Student: The target is an actinomycete deazaflavin-dependent oxidoreductase of the nitroreductase family: MPMPRAFRSLSRVLNPVVRPLAGRLPPLALVHHTGRRTGRAYSTPVMAFPTGAGWVIALAYGSDVQWLRNAEHAGGADLTRAGRRHRAAALRRVPAAEAAGLLPAWARAVMRLADVRDYLVLTPA

The starting binder is a nanobody, numbered sequentially: EVQLVESGGGLVQPGGSLRLSCAASGFTVRRNRMAWFRQAPGKEREFVAESLFGIFTFYGASVVGRFTMSRDDSKNTVYLQMNSLRAEDTAVYYCAANVDTEDDPPTEYWGQGTLVTVSS

This is the structural model for those sequences.
Amino acid sequence: MPMPRAFRSLSRVLNPVVRPLAGRLPPLALVHHTGRRTGRAYSTPVMAFPTGAGWVIALAYGSDVQWLRNAEHAGGADLTRAGRRHRAAALRRVPAAEAAGLLPAWARAVMRLADVRDYLVLTPA
Amino acid sequence: EVQLVESGGGLVQPGGSLRLSCAASGFTVRRNRMAWFRQAPGKEREFVAESLFGIFTFYGASVVGRFTMSRDDSKNTVYLQMNSLRAEDTAVYYCAANVDTEDDPPTEYWGQGTLVTVSS
Repeated sequence: MPMPRAFRSLSRVLNPVVRPLAGRLPPLALVHHTGRRTGRAYSTPVMAFPTGAGWVIALAYGSDVQWLRNAEHAGGADLTRAGRRHRAAALRRVPAAEAAGLLPAWARAVMRLADVRDYLVLTPA
Repeated sequence: EVQLVESGGGLVQPGGSLRLSCAASGFTVRRNRMAWFRQAPGKEREFVAESLFGIFTFYGASVVGRFTMSRDDSKNTVYLQMNSLRAEDTAVYYCAANVDTEDDPPTEYWGQGTLVTVSS
């Protein structure tokens, strides 16, 4: 017999403090994506670092996450970072070695210590 | 099946310390957002702490500087170390997680809670 302990409530968003801050305080950002099944709009905190042409996203929870599946299904996503919303029409998964060349030195060190291996490059529309 | 089981609650004097544990099964605490909430009698559920990306930890204003959230990946368990406890910390403490299972917002899972009583 399955023993689920899941309860849904009015507090479905675990961290209402983090979400407003993520769009304003780099390296945190919000990815805006549309549910593949539901069609509903969602926003998800990520770590985003500026590059010359766009942003590199560190996928701290791995590459098999629902927001990325939604963004790939839609052919893009919006990114809110440092209080500004940007349209990102191109998403490219990149190896960690390529991402290391795009990250500031301090970010490379933190990502290495946290064992973050999956990265994504976002390019503006 | 996703399950969260809190333990470590009890009766403690003001100024004392307790460590709460939340053992998780059905998902990996390292790869998911984990949080602690509390609910005192007659009050709304209050945010206590959240671990994000395994890098950031955020605390509620009423507990910052006194509580520390940590995790042990080998035991798939998160902890809440509570120091300098006060009467107003008396509450049922809940472990919670957002687990990425579908294209909807991640499903929120909650433990059943553990009671902490701070009293002389």

How does it sit?

Tutor: Its CDR2 residues Phe53, Ile55 and Phe56 cover a hydrophobic target patch around Met47, while CDR3 reaches target Arg36, Arg37, Tyr42 and Gln66. Nothing here is measured; all structures and binding effects are computed.

Student: The first trial is Phe53→Leu. Binder Phe53 touches target Leu28, Pro45, Val46, Met47, Ala60 and Tyr61. Does the mutation weaken or strengthen the predicted association?

Tutor: It weakens it greatly. Leucine keeps the backbone hydrogen bond to Tyr61 but loses Leu28, Pro45 and Ala60, probably underfilling the pocket.

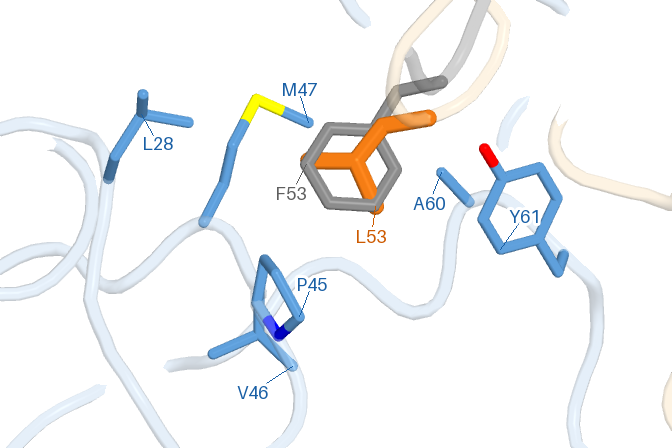
Phe53→Leu, old side chain gray and new orange, with target residues including Leu28, Pro45 and Ala60 in blue. Here and below, any dashes link polar atoms that lie close in one sampled model; a bond that most other predictions lack is treated as absent in the text.

Student: Does Phe53→Gly, in that same pocket, give better predicted affinity than the incumbent, our best design so far?

Tutor: No, far poorer. No reliable binding arrangement emerges, suggesting the ring anchors the binder.

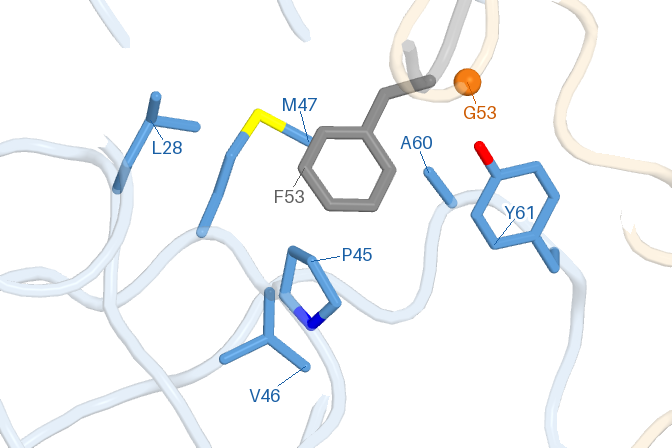
Phe53→Gly beside target Val46, Met47 and Tyr61.

Student: Is Phe53→Tyr, adding a hydroxyl there, a predicted improvement?

Tutor: No, a large step backward, with the binder's placement uncertain. The pocket may lack room or a partner for the hydroxyl.

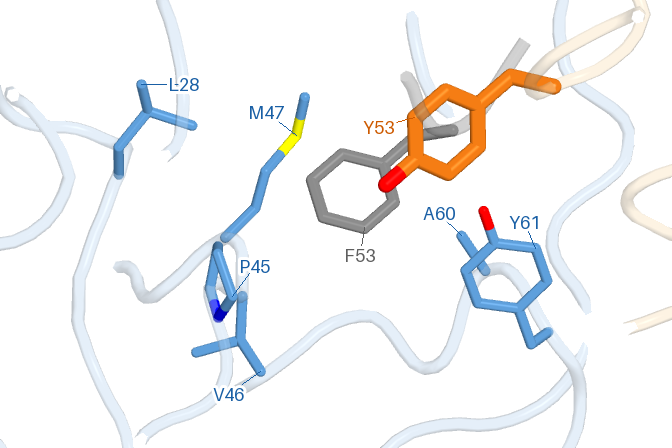
Phe53→Tyr beside target Leu28, Met47 and Ala60.

Student: CDR1's Arg33 lies against target Tyr61, near the like charge of target Arg19. What is the predicted verdict on Arg33→Tyr?

Tutor: Neutral. Tyrosine meets target Leu14 and hydrogen-bonds to Asn15's backbone, while binder Glu50 gains backbone partners in target Val17 and Val18. These gains may merely offset leaving Tyr61.

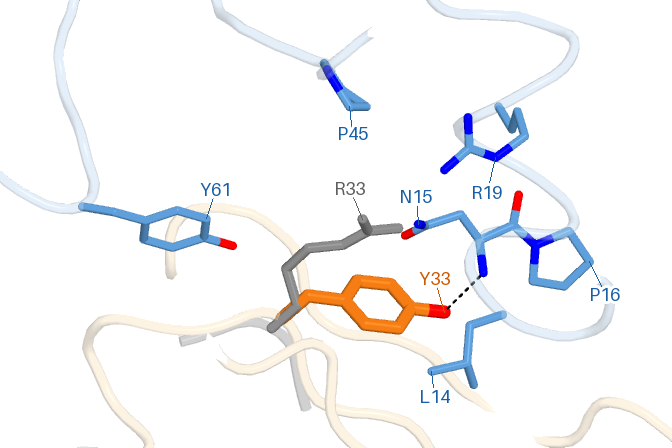
Arg33→Tyr with target Leu14, Asn15, Arg19 and Tyr61.

Student: Binder Phe58 touches target Val18, and Asp100 touches target Val65 and Gln66. Do Phe58→Val and Asp100→Thr together weaken or strengthen modelled binding?

Tutor: They weaken it. Valine reaches Val17 and Val18; threonine retains only a backbone hydrogen bond with Gln66. Lost packing there could matter, but neither mutation is isolated.

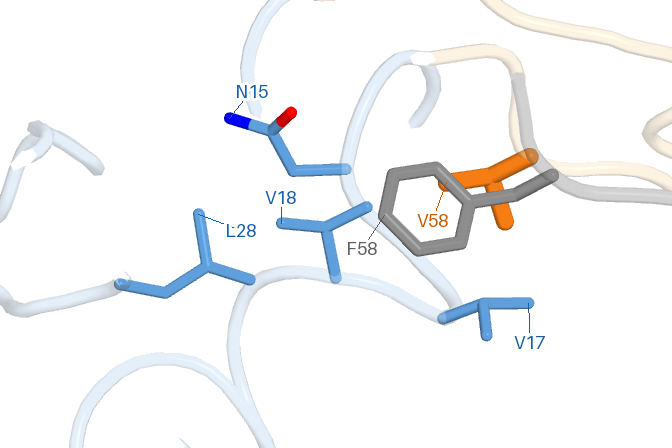
Phe58→Val with target Val17 and Val18.

Student: Back in the pocket beside target Met47, does Phe53→Ser give better expected affinity?

Tutor: No, much poorer, and the binder has no dependable placement. A small polar group presumably cannot replace the hydrophobic ring.

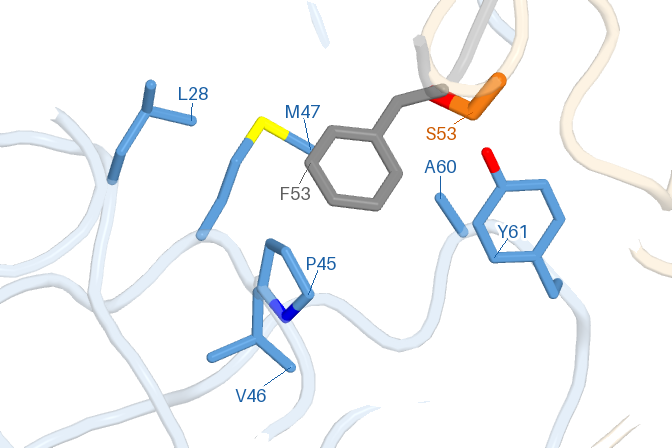
Phe53→Ser beside target Pro45, Met47 and Tyr61.

Student: Binder Asn32 grazes target Tyr61, and Asn98 grazes target Leu14. Is Asn32→Ser with Asn98→Leu a predicted improvement?

Tutor: No, roughly equal. Both replacements remain at the fringe, which probably explains the indifference.

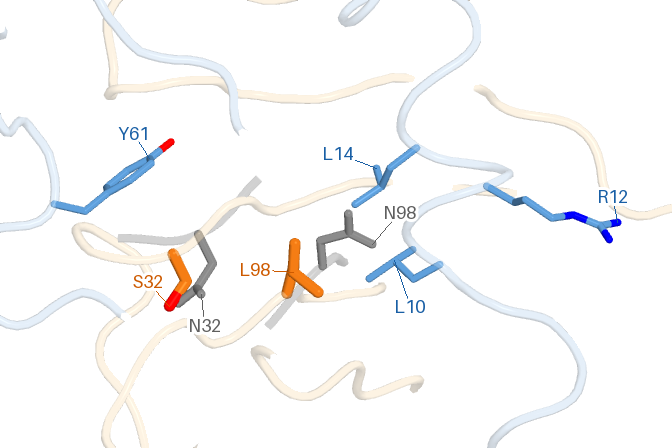
Asn32→Ser and Asn98→Leu with target Leu14 and Tyr61.

Student: CDR3's Ala97 just brushes target Leu14. What verdict does Ala97→Arg get?

Tutor: Neutral; predicted binding is flat. Arginine finds no lasting partner. The binder shifts, its Arg30 and Pro105 release target Ala114 and Tyr42, and its Arg31 nears target Arg117. The contacts don't explain why this costs nothing.

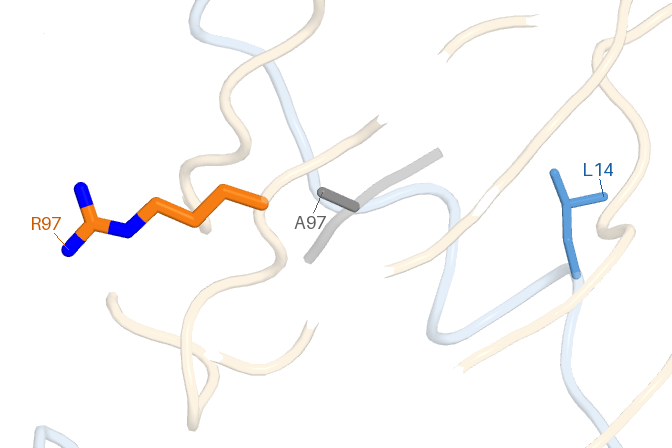
Ala97→Arg with target Leu14.

Student: CDR3's Asp104 skims target Arg37, Thr38 and Tyr42. Does Asp104→Tyr weaken or strengthen the predicted association?

Tutor: It strengthens it, and this becomes the incumbent. Tyrosine nestles among target His33, Tyr42, Thr44, Gln66 and Trp67, hydrogen-bonding to Thr44. Binder Glu102 gains a backbone hydrogen bond to target Arg36, and Asp103 a salt bridge with it. The ring likely fills a partly aromatic, partly polar hollow that aspartate left empty.

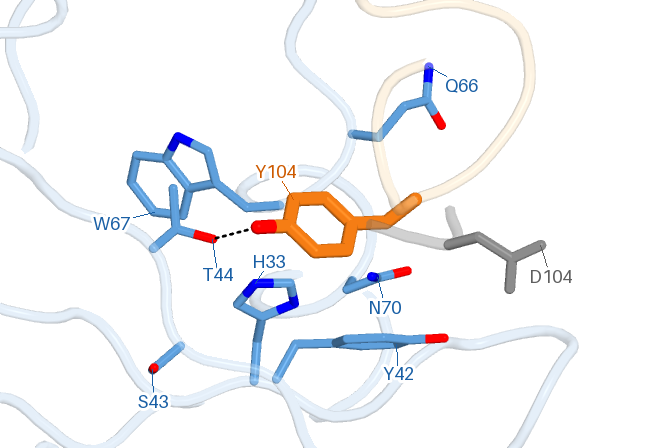
Asp104→Tyr among target His33, Tyr42, Thr44, Gln66 and Trp67.

Student: With Tyr104 in that hollow, does Tyr104→Glu give better predicted affinity?

Tutor: No, poorer. The binder shifts, and glutamate forms a salt bridge with target Arg36 and hydrogen bonds to Asn70 and nearby backbone. Binder Glu102 and Asp103 lose their bonds to Arg36. The new polar contacts apparently cannot repay the lost ring packing.

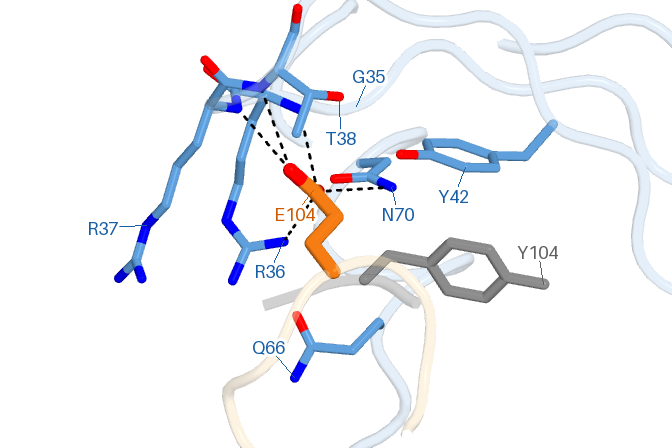
Tyr104→Glu with target Arg36, Arg37, Thr38 and Asn70.

Student: Binder Ile55 touches target Met47, Val110 and Ala114. Is Ile55→Phe, plus Tyr104→Val in the hollow, a predicted improvement?

Tutor: No, a major step backward. Phenylalanine adds target Met111, but valine keeps only Gln66. Emptying the hollow is a plausible cause, though Phe55 could contribute.

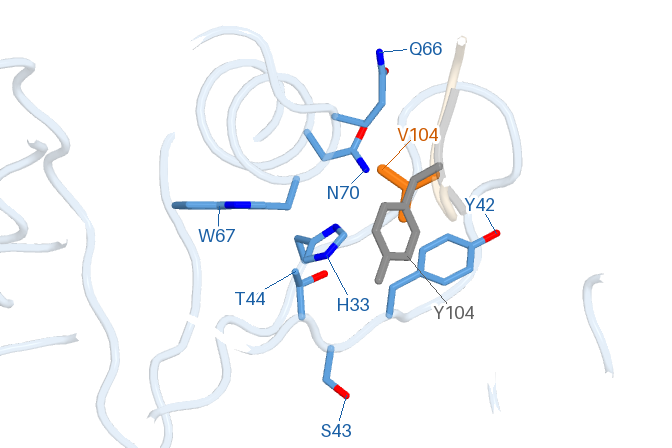
Tyr104→Val with target Tyr42, Thr44, Gln66 and Trp67.

Student: Binder Arg31 lightly meets target Tyr61 and Gly62, and Phe53 occupies its pocket. What is the predicted verdict on Arg31→Pro with Phe53→Gly?

Tutor: Strongly unfavourable, with no trustworthy placement. Phe53→Gly alone did as much earlier, so proline's effect is unknown.

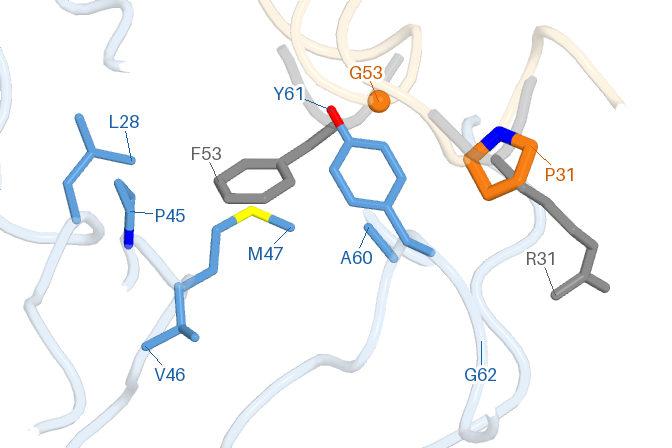
Arg31→Pro and Phe53→Gly, laid onto the earlier design's pose, with target Met47, Tyr61 and Gly62.

Student: CDR2's Leu52 grazes target Leu28 and Tyr61. Does Leu52→Phe weaken or strengthen computed binding?

Tutor: It weakens it sharply, despite contacts with target Val18, Leu28 and Pro45. Binder Arg33 also approaches target Arg19. Repulsion or crowding beside Phe53 might be responsible, but the contacts don't settle it.

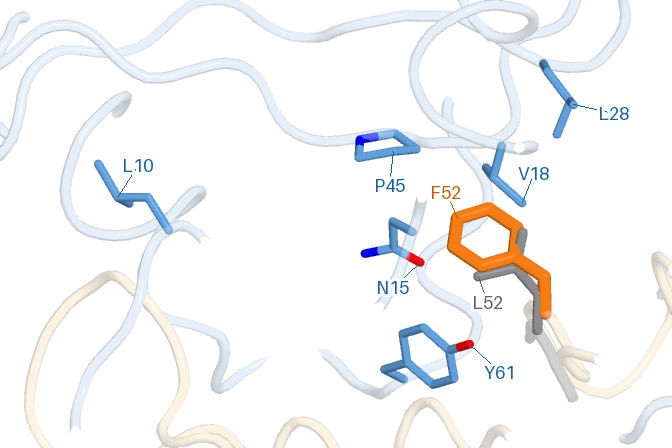
Leu52→Phe with target Val18, Leu28 and Pro45.

Student: Binder Ile55 rests on target Met47, Val110 and Ala114, while Phe58 currently lacks a steady partner. Does Ile55→Thr with Phe58→Leu give better predicted affinity?

Tutor: No, far poorer. Threonine loses Met47, leucine meets target Leu21, and binder Glu108 leaves target Leu14. A smaller, more polar residue may suit the hydrophobic patch badly, though the mutations share the blame inseparably.

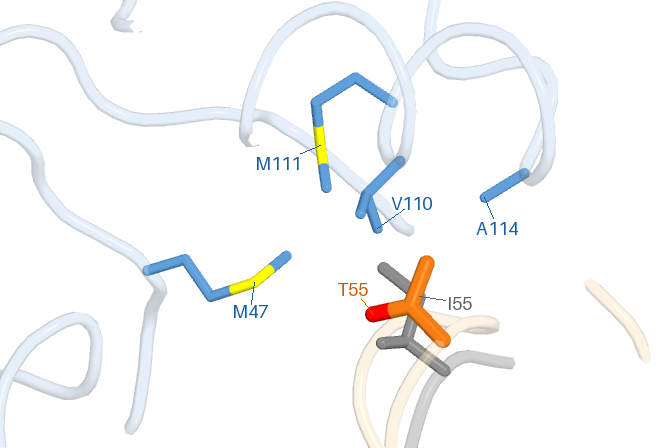
Ile55→Thr with target Met47, Val110 and Ala114.

Student: Binder Thr101 makes a backbone hydrogen bond to target Gln66. Is Thr101→Tyr a predicted improvement?

Tutor: No, about equal. Tyrosine only brushes Gln66, while binder Glu102 gains a backbone hydrogen bond to target Arg37, perhaps an even trade.

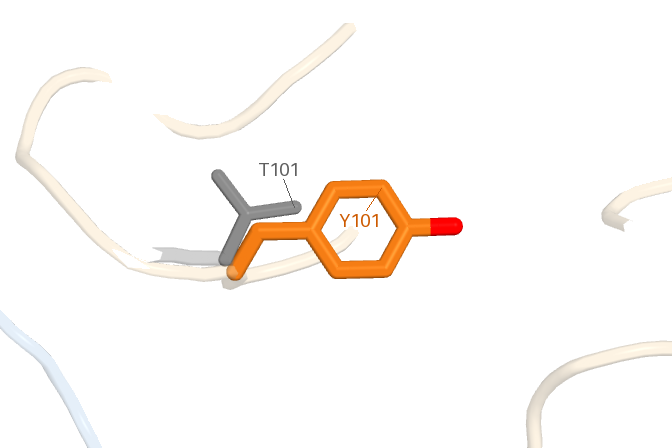
Thr101→Tyr, with no target residue close enough to draw.

Student: Binder Tyr59 has no persistent target contact. What verdict does Tyr59→Arg get?

Tutor: Neutral; modelled binding stays level. Arginine finds no partner either, so this position probably lies outside the interface.

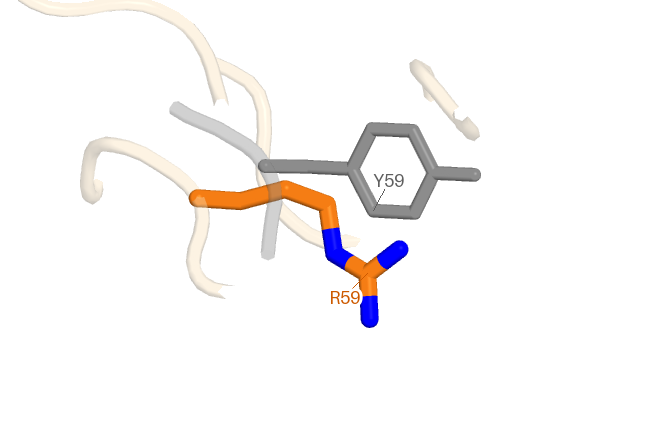
Tyr59→Arg, with no target residue near enough to show.

Student: Binder Arg30 hydrogen-bonds to target Ala114's backbone and forms a salt bridge with Asp115; Arg33 touches target Tyr61. Do Arg30→Met and Arg33→Leu together weaken or strengthen the predicted association?

Tutor: They strengthen it, giving a new incumbent. Both replacements merely graze Tyr61, while binder Glu50 gains a hydrogen bond to target Asn15's backbone. Shedding positive charge against an arginine-rich target may help, but Arg33→Tyr was neutral earlier, and neither mutation can be credited alone.

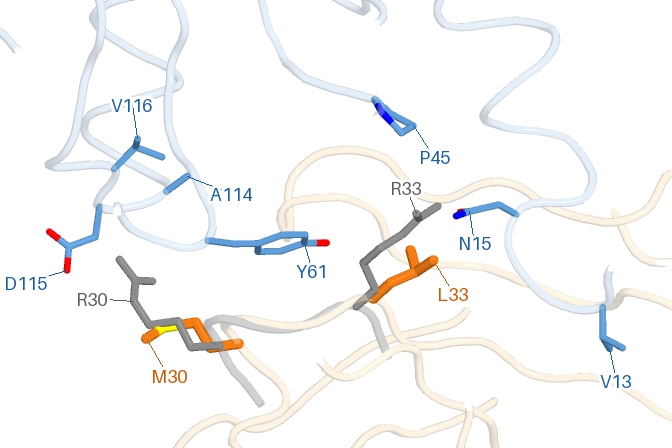
Arg30→Met and Arg33→Leu with target Asn15, Tyr61, Ala114 and Asp115.

Student: Which design is best overall?

Tutor: The one carrying Arg30→Met, Arg33→Leu and Asp104→Tyr. It is predicted to bind far better than the start, with a confidently modelled interface: EVQLVESGGGLVQPGGSLRLSCAASGFTVMRNLMAWFRQAPGKEREFVAESLFGIFTFYGASVVGRFTMSRDDSKNTVYLQMNSLRAEDTAVYYCAANVDTEDYPPTEYWGQGTLVTVSS

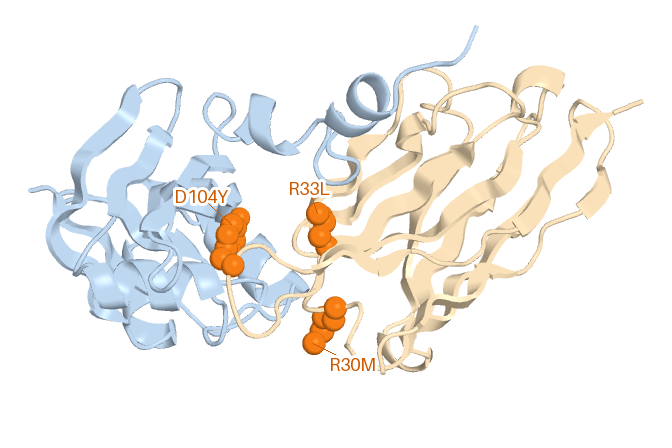
The final complex, target pale blue and binder pale orange, with side chains that differ from the start as orange spheres.

Student: So what does this target want from a binder?

Tutor: The predictions favor two aromatic anchors: phenylalanine at 53, in the hydrophobic pocket by target Leu28, Met47 and Tyr61, and tyrosine at 104, among target His33, Tyr42, Thr44 and Trp67. Hydrophobic Ile55, Phe56 and Phe58 accompany the first, and acidic Asp100 and Asp103 meet target Gln66 and Arg36 near the second, though their individual contributions are unresolved. Methionine at 30 and leucine at 33 are favored as a pair over arginines.

The predictions disfavor smaller or hydroxyl-bearing residues at 53, acids at 104 and phenylalanine at 52. Extra contacts alone are no guarantee of better predicted binding, and the changes tried at peripheral positions 32, 59, 97, 98 and 101 offer little.